# Reworking a Nanobody Against Holo-[acyl-carrier-protein] Synthase

The target is holo-[acyl-carrier-protein] synthase from Bacteria, and the binder is a nanobody; each chain is numbered sequentially from 1.

Target sequence: MIVGLGIDVARVDRIEDYLNRFGDRFIARVCTESEQREAARYSHTKSKANHLAGRIAAKEAASKALGTGFSGGVSWKDFEIVRQAGGCPLLRATGVAAQKMSQRGVSNVVLSISHDGGIAAAVVVFEGE

Starting nanobody, the first parent sequence: EVQLVESGGGLVQPGGSLRLSCAASGFAVSNFLMAWFRQAPGKEREFVAESLDDEDAMYGASVVGRFTMSRDDSKNTVYLQMNSLRAEDTAVYYCAAIGISSPRREPAYWGQGTLVTVSS

Predicted starting complex, target first:
């Protein structure tokens, strides 16, 4: 049964602007250490922004699926997007986000990310029994 | 419950200074782009300042060089230091939280506002 659904879009050019203005401080604010290491592998600001826009959209979609946004103690670093073998993205949660997901009976998380036309879009579905 | 509460407004003479505070509850300011806006009577709301962290801020042209935005994420509070105040700075000042991924830069949360009056 679906117990939560979120969608978000993020503009790549907006993320590029954040990277140009704030550099690594922006990345450190929204990304876990593992995600920061992954982002560091992108050598060009535009490709890094495109990558980060997908991750940011996914975390925002997850916060909407939870029904909180980034309120009630839920923060950006409570969500981590990891790449599985074969390239599929997976969402992990910790901290307050994980506690709230458990309280809602979430047993599975489905994530999809797509890019086109300077936009990253992400959909997050929370499933429970 | 999400709240932004501004304080520090009041009556001040031209050339004077005021410091505004905005205390956030229900969310962490570190998760947002924090901003100040103002609205003078009969005018549209105007951008004043924004900041992602305490090292850098961006300002509206009418206030650059006179106003300084700062934030203390550990106290969940943002500040606006207003110097060299002019009559044209008279307005209700609003604190706002803007989603980092927001494509239109529309605030997710607004404070109630605090009145600043600059007059002799």

The structures are computed models, and whether a change strengthens, weakens or preserves binding is likewise a computed judgement, not a measurement.

## Gly26Leu and Leu52Thr

In CDR1, the binder's Gly26 shares a backbone-to-backbone hydrogen bond with the target's Gly72. In CDR2, the binder's Leu52 packs against the target's Phe22, Phe26 and Arg29, and its backbone hydrogen-bonds to Arg29. Does the mutant carrying both changes bind more tightly or more loosely than the parent sequence?

Far more loosely, by prediction, so the parent sequence stands. The model finds no trustworthy placement for this mutant, leaving no new contacts to read. Thr52 is smaller and more polar than leucine, which probably suits the two target phenylalanines poorly.

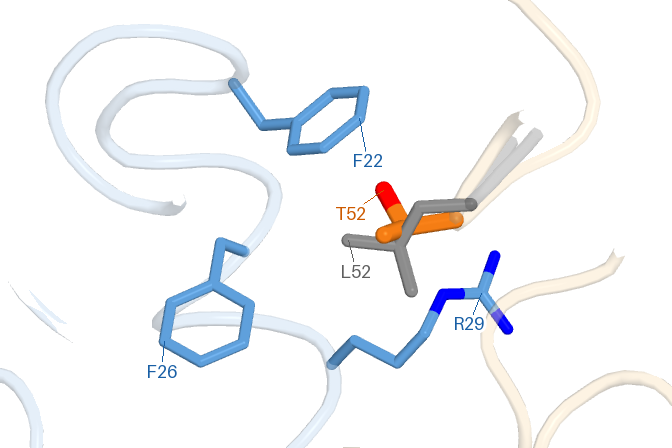
Leu52Thr near the target's Phe22, Phe26 and Arg29: old side chain gray, new one orange, target residues blue. Only one of the repeated predictions is pictured each time, with dashes for its possible hydrogen bonds; the discussion ignores those that don't recur across predictions.

## Leu33Ile and Ser101Trp

The binder's Leu33, in CDR1, only grazes the target's Tyr18. Ser101, in CDR3, hydrogen-bonds to the target's Asp8. Is complex formation favoured or disfavoured by changing both?

Strongly disfavoured, according to the model, and neither mutation is kept. The mutant's pose is too uncertain to interpret. Leu33Ile is a mild swap, whereas Ser101Trp puts a very bulky side chain where a small polar one sat; crowding is a plausible cause, though the pair was only tested together.

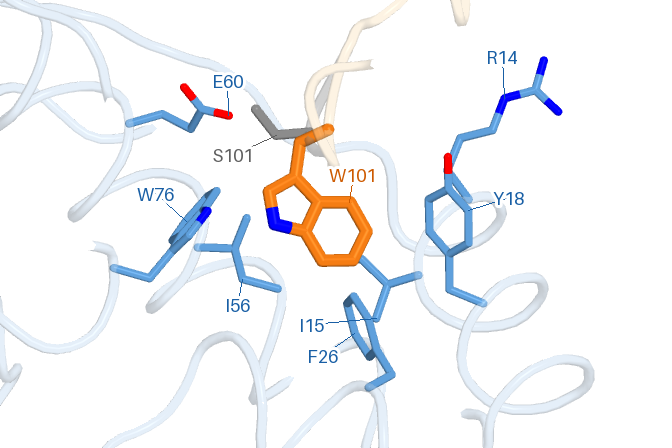
Ser101Trp among the target's Arg14, Ile15, Tyr18, Phe26, Ile56, Glu60 and Trp76.

## Asn31Thr and Asp53Gly

The binder's Asn31, in CDR1, packs on the target's Phe70, Ser75 and Trp76. Its side chain hydrogen-bonds to the backbone of Val74, and its own backbone bonds to Trp76. Asp53, in CDR2, packs on the target's Arg25 and forms a salt bridge with it. Would the double mutant outcompete the parent sequence for the target?

No, it would plausibly lose by a wide margin in these predictions, and the parent sequence is unchanged. No dependable complex emerges. Gly53 has no charge to offer Arg25, which likely contributes.

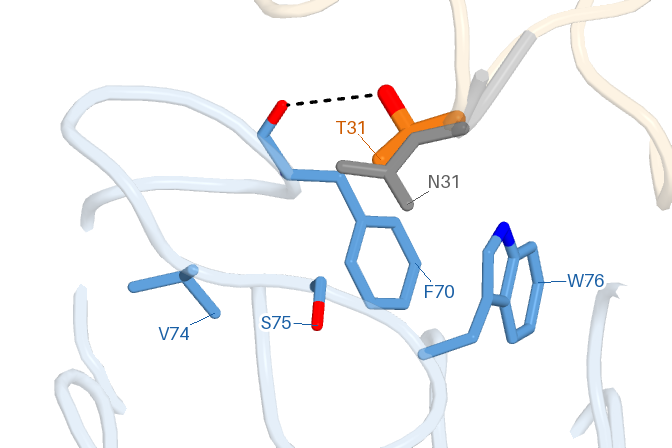
Asn31Thr near the target's Phe70, Val74, Ser75 and Trp76.

## Leu52Ile and Asp53Pro

These CDR2 neighbours are the binder's Leu52, set against the target's Phe22, Phe26 and Arg29, and Asp53, paired with Arg25. Would this pair of mutations help or hurt the interaction?

Hurt it badly, the prediction says; the parent sequence carries on. Again the modelled complex is too unsure to show what replaces the old contacts. Ile52 is still greasy, so lost hydrophobicity is not an obvious culprit there. Pro53, however, cannot replace aspartate's negative charge beside Arg25.

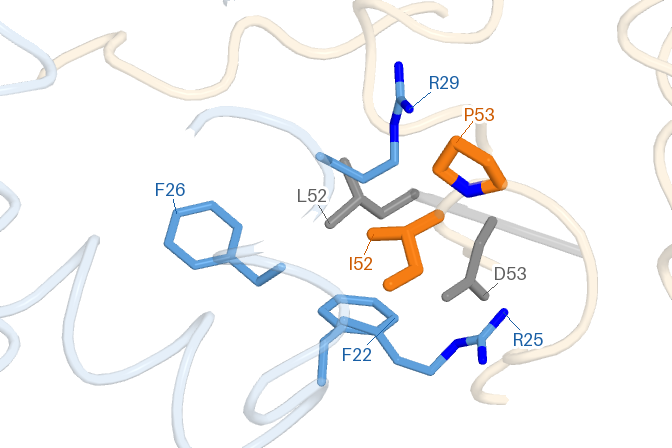
Leu52Ile and Asp53Pro near the target's Phe22, Arg25, Phe26 and Arg29.

## Phe32Asp, Leu52Val and Ser101Leu

This mutant changes three loops at once. In the parent sequence, the binder's Phe32 (CDR1) packs on the target's Phe70, Leu52 (CDR2) on Phe22, Phe26 and Arg29, and Ser101 (CDR3) hydrogen-bonds to Asp8. What is the likely effect of the three changes?

Likely a large loss in binding, as computed, so none is adopted. The model cannot place the mutant with confidence. Asp32 would set a charge against an aromatic ring, and Leu101 cannot hydrogen-bond to Asp8 through its side chain; either may matter, and the test does not separate them.

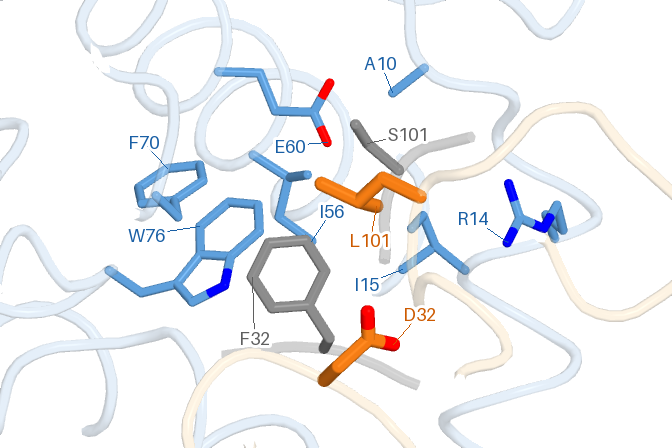
Ser101Leu and Phe32Asp near the target's Ala10, Arg14, Ile15, Ile56, Glu60, Phe70 and Trp76.

## Asp54Pro and Met58Asn

Both positions lie in CDR2. The binder's Asp54 has no steady contact with the target, while Met58 packs on the target's Arg21. Does the mutant bind more tightly or more loosely than the parent sequence?

More tightly, by prediction. Both mutations are carried forward into a new parent sequence. Pro54 now brushes the target's Arg29 and Asn58 only lightly meets Arg21. Nearby, the binder's Asp53 adds a salt bridge with Arg29, while Glu55 loses its salt bridge with Arg25. The new Asp53 pairing may help, but the test does not show which mutation matters.

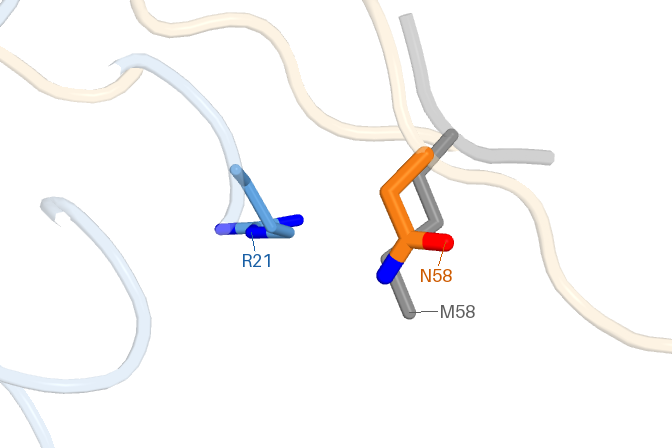
Met58Asn beside the target's Arg21.

## Gly26Arg and Leu33Tyr

Both mutations are in CDR1. The binder's Gly26 holds its backbone hydrogen bond with the target's Gly72, and Leu33 packs on the target's Tyr18. Is complex formation favoured or disfavoured by the two larger side chains?

Disfavoured, in the model's view, and the parent sequence stays. Yet Arg26 retains the backbone bond, and Tyr33 still packs on Tyr18 while adding a hydrogen bond to Arg21. The binder's Pro103 does lose its packing on the target's Arg11. These contacts do not clearly explain the result, which is a reminder that an added hydrogen bond need not bring a net gain.

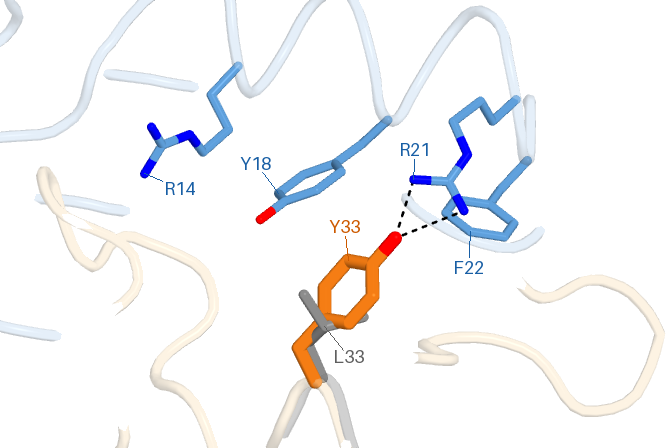
Leu33Tyr near the target's Arg14, Tyr18, Arg21 and Phe22.

## Leu52Thr, Asp53Glu and Pro54Lys

Three consecutive CDR2 residues change here. The binder's Leu52 now packs on the target's Tyr18, Phe22, Phe26 and Arg29. Asp53 packs on Phe22 and Arg25 and forms salt bridges with Arg25 and Arg29, while Pro54 just brushes Arg29. Would this triple mutant outcompete the parent sequence?

Plausibly not: it is predicted to fall far behind, and the parent sequence is retained. No reliable pose is available. Lys54 would bring a positive charge towards Arg29, an unfavourable match on simple charge grounds, though the other two mutations may be equally to blame.

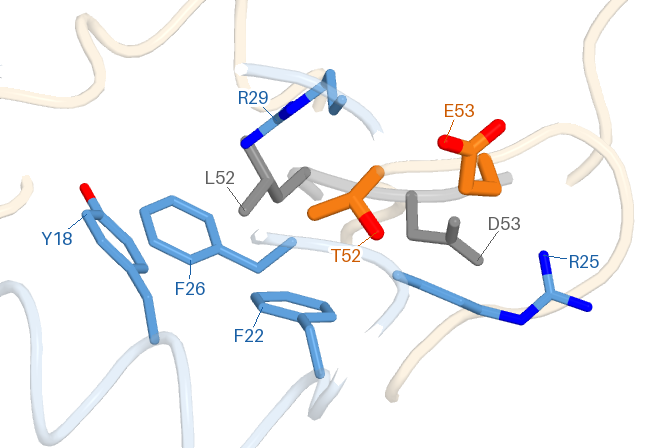
Leu52Thr and Asp53Glu near the target's Tyr18, Phe22, Arg25, Phe26 and Arg29.

## Ile100Arg and Tyr109His

Both positions are in CDR3. The binder's Ile100 packs on the target's Tyr18, Phe26 and Trp76, with a backbone hydrogen bond to Tyr18. Tyr109 lightly touches the target's Ser71. Would these mutations help or hurt the interaction?

Hurt it severely, according to the prediction; neither goes forward. The model gives no usable picture of the altered interface. Arg100 swaps a greasy side chain for a charged one among target aromatics, a likely poor fit.

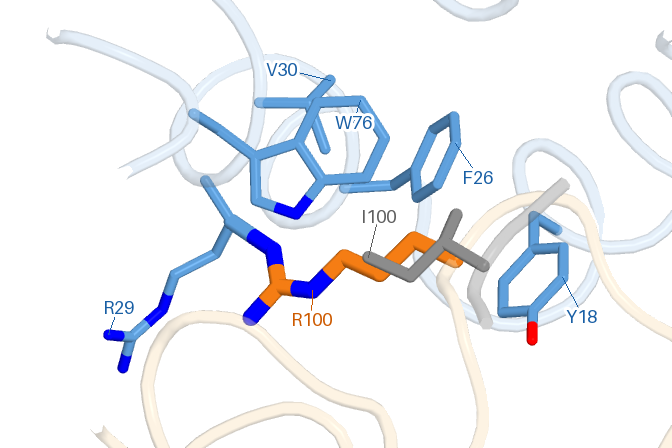
Ile100Arg near the target's Tyr18, Phe26, Arg29, Val30 and Trp76.

## Asp53Glu, Ile98Asn and Tyr109Asp

The binder's Asp53 (CDR2) packs on the target's Phe22 and Arg25 and pairs with both Arg25 and Arg29. In CDR3, Ile98 has no steady target contact and Tyr109 grazes Ser71. What is the likely effect of changing all three?

Likely a large loss in binding, by computation, so the parent sequence remains. This time the contacts can be read. Glu53 keeps the negative charge but only skims Arg25 and Arg29; Asn98 skims Tyr18, and Asp109 touches nothing steadily. The binder's Gly26, Phe27 and Phe32 lose their contacts with the target's Gly72, Ser71 and Phe70. New contacts from Asn31, Leu33 and Glu50 do not appear to make up for this.

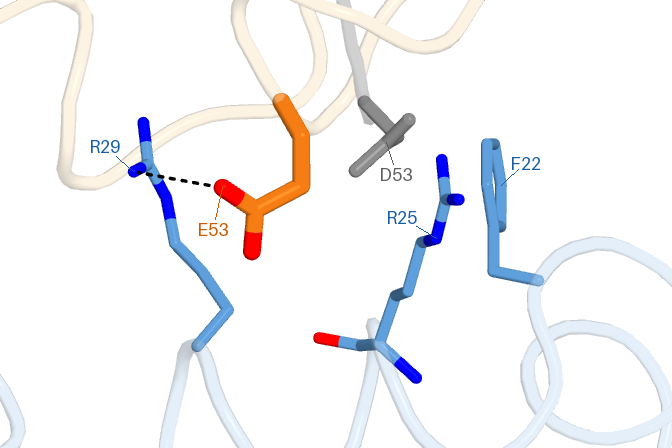
Asp53Glu near the target's Phe22, Arg25 and Arg29.

## Phe32Gly and Asp53Arg

The binder's Phe32, in CDR1, packs on the target's Phe70. Asp53, in CDR2, pairs with the target's Arg25 and Arg29. Does the mutant bind more tightly or more loosely than the parent sequence?

Far more loosely, the model predicts, and the parent sequence is kept. The pose itself is not resolved with confidence. Arg53 would likely repel the two arginines that aspartate attracts, while Gly32 has no ring to lay on Phe70.

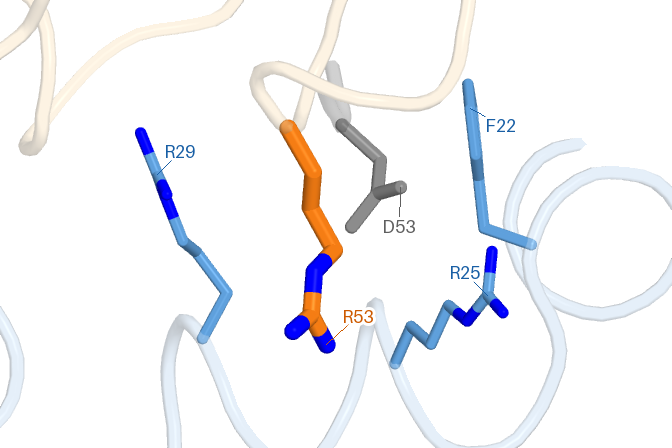
Asp53Arg near the target's Phe22, Arg25 and Arg29.

## Glu55Asp, Ala57Pro and Arg105Asp

In CDR2, the binder's Glu55 and Ala57 make no steady contact with the target. In CDR3, Arg105 packs on the target's Arg14, placing like charges close together. Is complex formation favoured or disfavoured by the triple mutation?

Favoured, in the prediction, and all three mutations enter the parent sequence. None of the new side chains has a steady target contact. The binder's Ser101 gains a backbone hydrogen bond to Arg14, although Asp53 loses its salt bridge with Arg29 and Pro103 its packing on Arg11. Relief of the repulsion between Arg105 and Arg14 is a reasonable explanation, but not an isolated one.

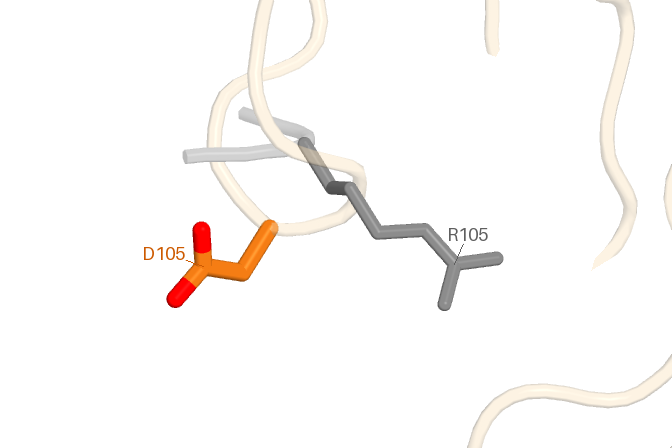
Arg105Asp, with the old binder laid onto the new pose; no target residue lies close enough to be drawn.

## Asn31Ile, Pro54Glu and Ser101Tyr

The binder's Asn31 (CDR1) packs on the target's Phe70, Ser75 and Trp76 and hydrogen-bonds with Val74 and Trp76. Pro54 (CDR2) brushes Arg29. Ser101 (CDR3) packs on Ala10 and hydrogen-bonds to Asp8 and Glu60, with a backbone bond to Arg14. Would this mutant outcompete the parent sequence?

No, plausibly it would lose in the modelled comparison, and the parent sequence stays put. Tyr101 keeps the bonds to Asp8 and Glu60 and packs widely, reaching Tyr18, Phe26 and Trp76 among others. But the binder shifts: Ile31 keeps only Phe70, Glu54 touches nothing steadily, and Gly26, Phe27 and Phe32 lose their contacts. Extra CDR3 packing probably does not repay the CDR1 losses.

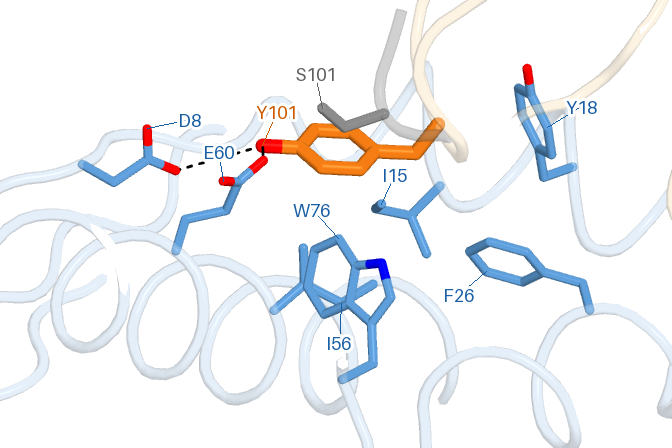
Ser101Tyr near the target's Asp8, Ile15, Tyr18, Phe26, Ile56, Glu60 and Trp76, with the old binder laid onto the new pose.

## Leu33Val and Pro103Ser

The binder's Leu33, in CDR1, grazes the target's Tyr18, and Pro103, in CDR3, grazes Arg14. Would these two modest changes help or hurt the interaction?

Help, by prediction, and both become part of the parent sequence. Val33 and Ser103 keep the same light touches. Elsewhere, the binder's Asn58 gains a hydrogen bond to the target's Arg21, while Glu50 loses its salt bridge with Arg21 and Asp56 its packing on Phe22. This mixed exchange does not fully explain the improvement.

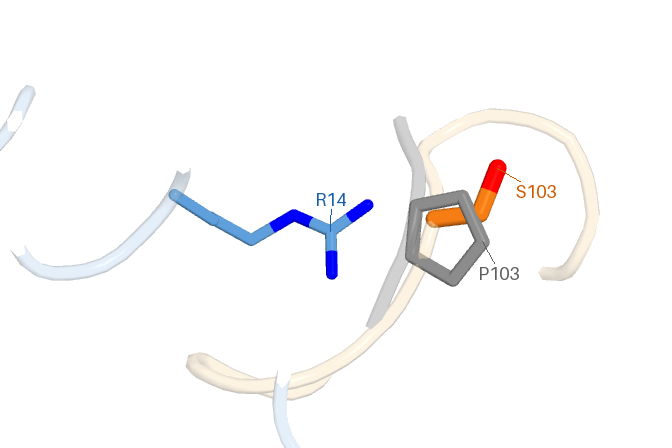
Pro103Ser beside the target's Arg14.

## Phe32Ser and Ile100Val

The binder's Phe32 (CDR1) packs on the target's Phe70. Ile100 (CDR3) packs on Tyr18, Phe26 and Trp76, with a backbone hydrogen bond to Tyr18. What is the likely effect of trimming both?

Likely a large loss in binding, the model suggests, leaving the parent sequence unchanged. The predicted complex is too uncertain to examine. Both new side chains are smaller, and Ser32 also lacks an aromatic ring, so reduced packing is the natural suspicion.

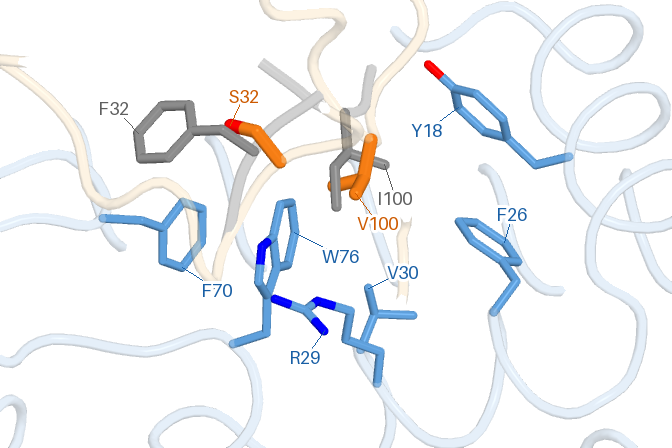
Ile100Val and Phe32Ser near the target's Tyr18, Phe26, Arg29, Val30, Phe70 and Trp76.

## Gly26Leu and Ser30Met

Both CDR1 residues work through their backbones: the binder's Gly26 bonds with the target's Gly72, and Ser30 with Arg29. Does the mutant bind more tightly or more loosely than the parent sequence?

More loosely, by prediction, so the parent sequence holds. Curiously, both backbone bonds survive, and the binder's Asp56 even gains packing on the target's Phe22. The listed contacts do not explain the loss.

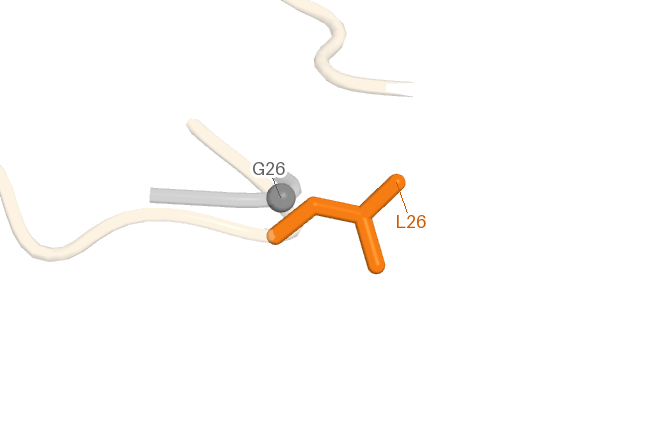
Gly26Leu, with no target residue close enough to be drawn.

## Asp56Glu, Ile100Val and Ser103Leu

The binder's Asp56 (CDR2) meets the target's Arg21 through a salt bridge and a backbone hydrogen bond. Ile100 (CDR3) packs on Tyr18, Phe26 and Trp76 and has a backbone bond to Tyr18; Ser103 grazes Arg14. Is complex formation favoured or disfavoured by the three changes?

Strongly disfavoured, as modelled, and none is accepted. Glu56 loses Arg21, its backbone bonding to Arg25 instead. Val100 keeps its packing and adds Ile56, but loses the backbone bond to Tyr18. Leu103 gains contacts with Val9 and Arg11, and Glu50 recovers a salt bridge with Arg21. Meanwhile, Gly26 and Phe32 let go of Gly72 and Phe70, losses that may outweigh the gains.

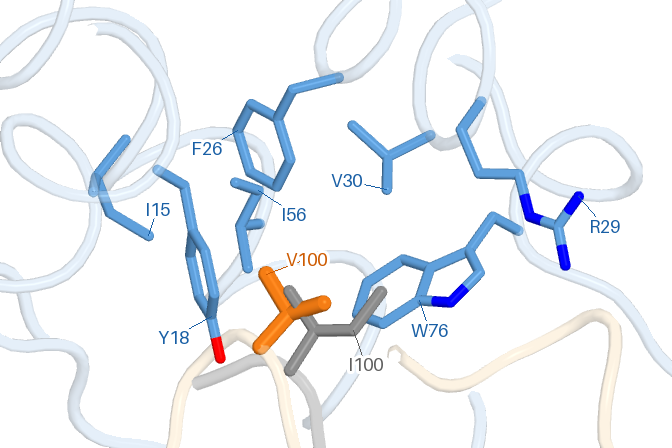
Ile100Val near the target's Ile15, Tyr18, Phe26, Arg29, Val30, Ile56 and Trp76.

## Phe32Tyr, Asp53Gly and Asn58His

The binder's Phe32 (CDR1) packs on the target's Phe70. In CDR2, Asp53 packs on Phe22 and forms a salt bridge with Arg25, and Asn58 hydrogen-bonds to Arg21. Would this mutant outcompete the parent sequence?

No, plausibly it would lose heavily, on the computed evidence, and the parent sequence stays. Tyr32 still packs on Phe70, but Gly53 only brushes Arg29 and His58 only brushes Arg21. The binder's Asp56 also loses its contacts with Arg21, though Glu50 regains a salt bridge there. Loss of Asp53's charge beside Arg25 is a likely contributor.

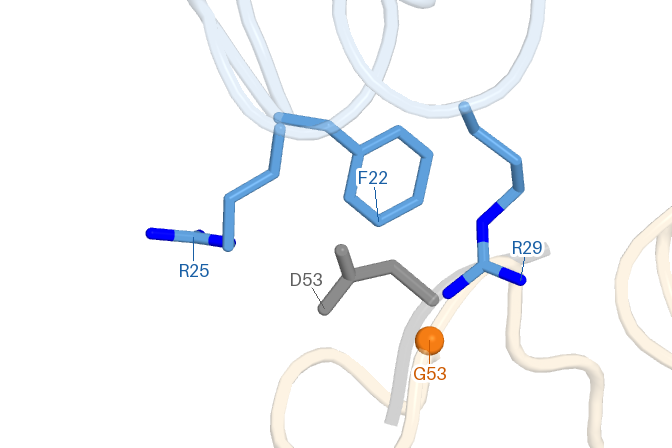
Asp53Gly near the target's Phe22, Arg25 and Arg29.

## The Final Design

The best design is the parent sequence left by Leu33Val and Pro103Ser. It also carries Asp54Pro, Glu55Asp, Ala57Pro, Met58Asn and Arg105Asp, and is predicted to bind far better than the starting nanobody.

Final sequence: EVQLVESGGGLVQPGGSLRLSCAASGFAVSNFVMAWFRQAPGKEREFVAESLDPDDPNYGASVVGRFTMSRDDSKNTVYLQMNSLRAEDTAVYYCAAIGISSSRDEPAYWGQGTLVTVSS

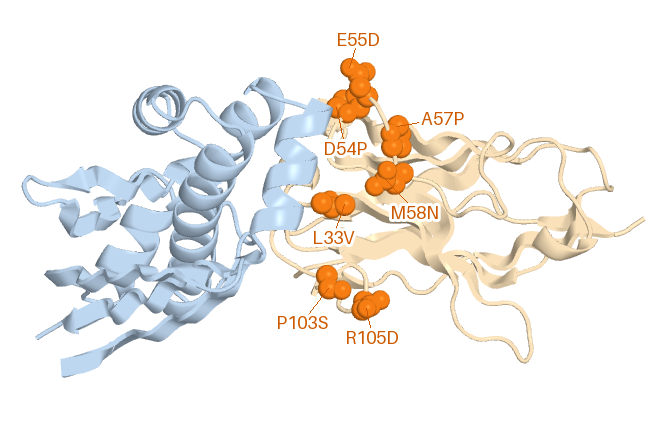
The whole final complex, with the target pale blue, the binder pale orange, and the side chains that differ from the start shown as orange spheres.

## What This Target Wants from a Binder

Every mutant here combines mutations, so these lessons describe what the predictions favor, not the proven effect of any single residue.

The target offers a greasy, aromatic patch edged with arginines. For the patch, the predictions favor keeping Leu52 and Ile100 in the binder. Every mutant that replaces either one fares far worse, even when valine or isoleucine comes in, so being hydrophobic may not be enough; size and shape may count too. Phe32 belongs on the target's Phe70. Mutants with aspartate, glycine, serine or even tyrosine there all do far worse, although tyrosine keeps the packing and arrives with other changes.

For the arginines, the favored partner is a well-placed negative charge. Asp53 serves Arg25, and mutants with glycine, proline, arginine or the longer glutamate there all fall far behind. In the final design, Asp55 also pairs with Arg25 and Asp56 with Arg21, while Asn58 adds a hydrogen bond to Arg21. Positive charge facing these arginines is best avoided: the mutant that removes Arg105 from beside Arg14 improves.

Asn31 and Ser101 favor side chains that are polar and modest in size. Asn31 reaches the backbone of Val74, and Ser101 reaches Asp8 and Glu60. Replacements tried at either position accompany losses, including Tyr101, which keeps those hydrogen bonds. Gly26 is also best left small, since mutants with leucine or arginine there do worse even when its backbone bond survives.

Gentler tuning seems possible at the edges, where Val33, Pro54 and Ser103 all arrive in improved mutants. Even there, the predictions favor restraint: mutants that put tyrosine at 33, lysine or glutamate at 54, or leucine at 103 all lose ground, though always in company with other changes.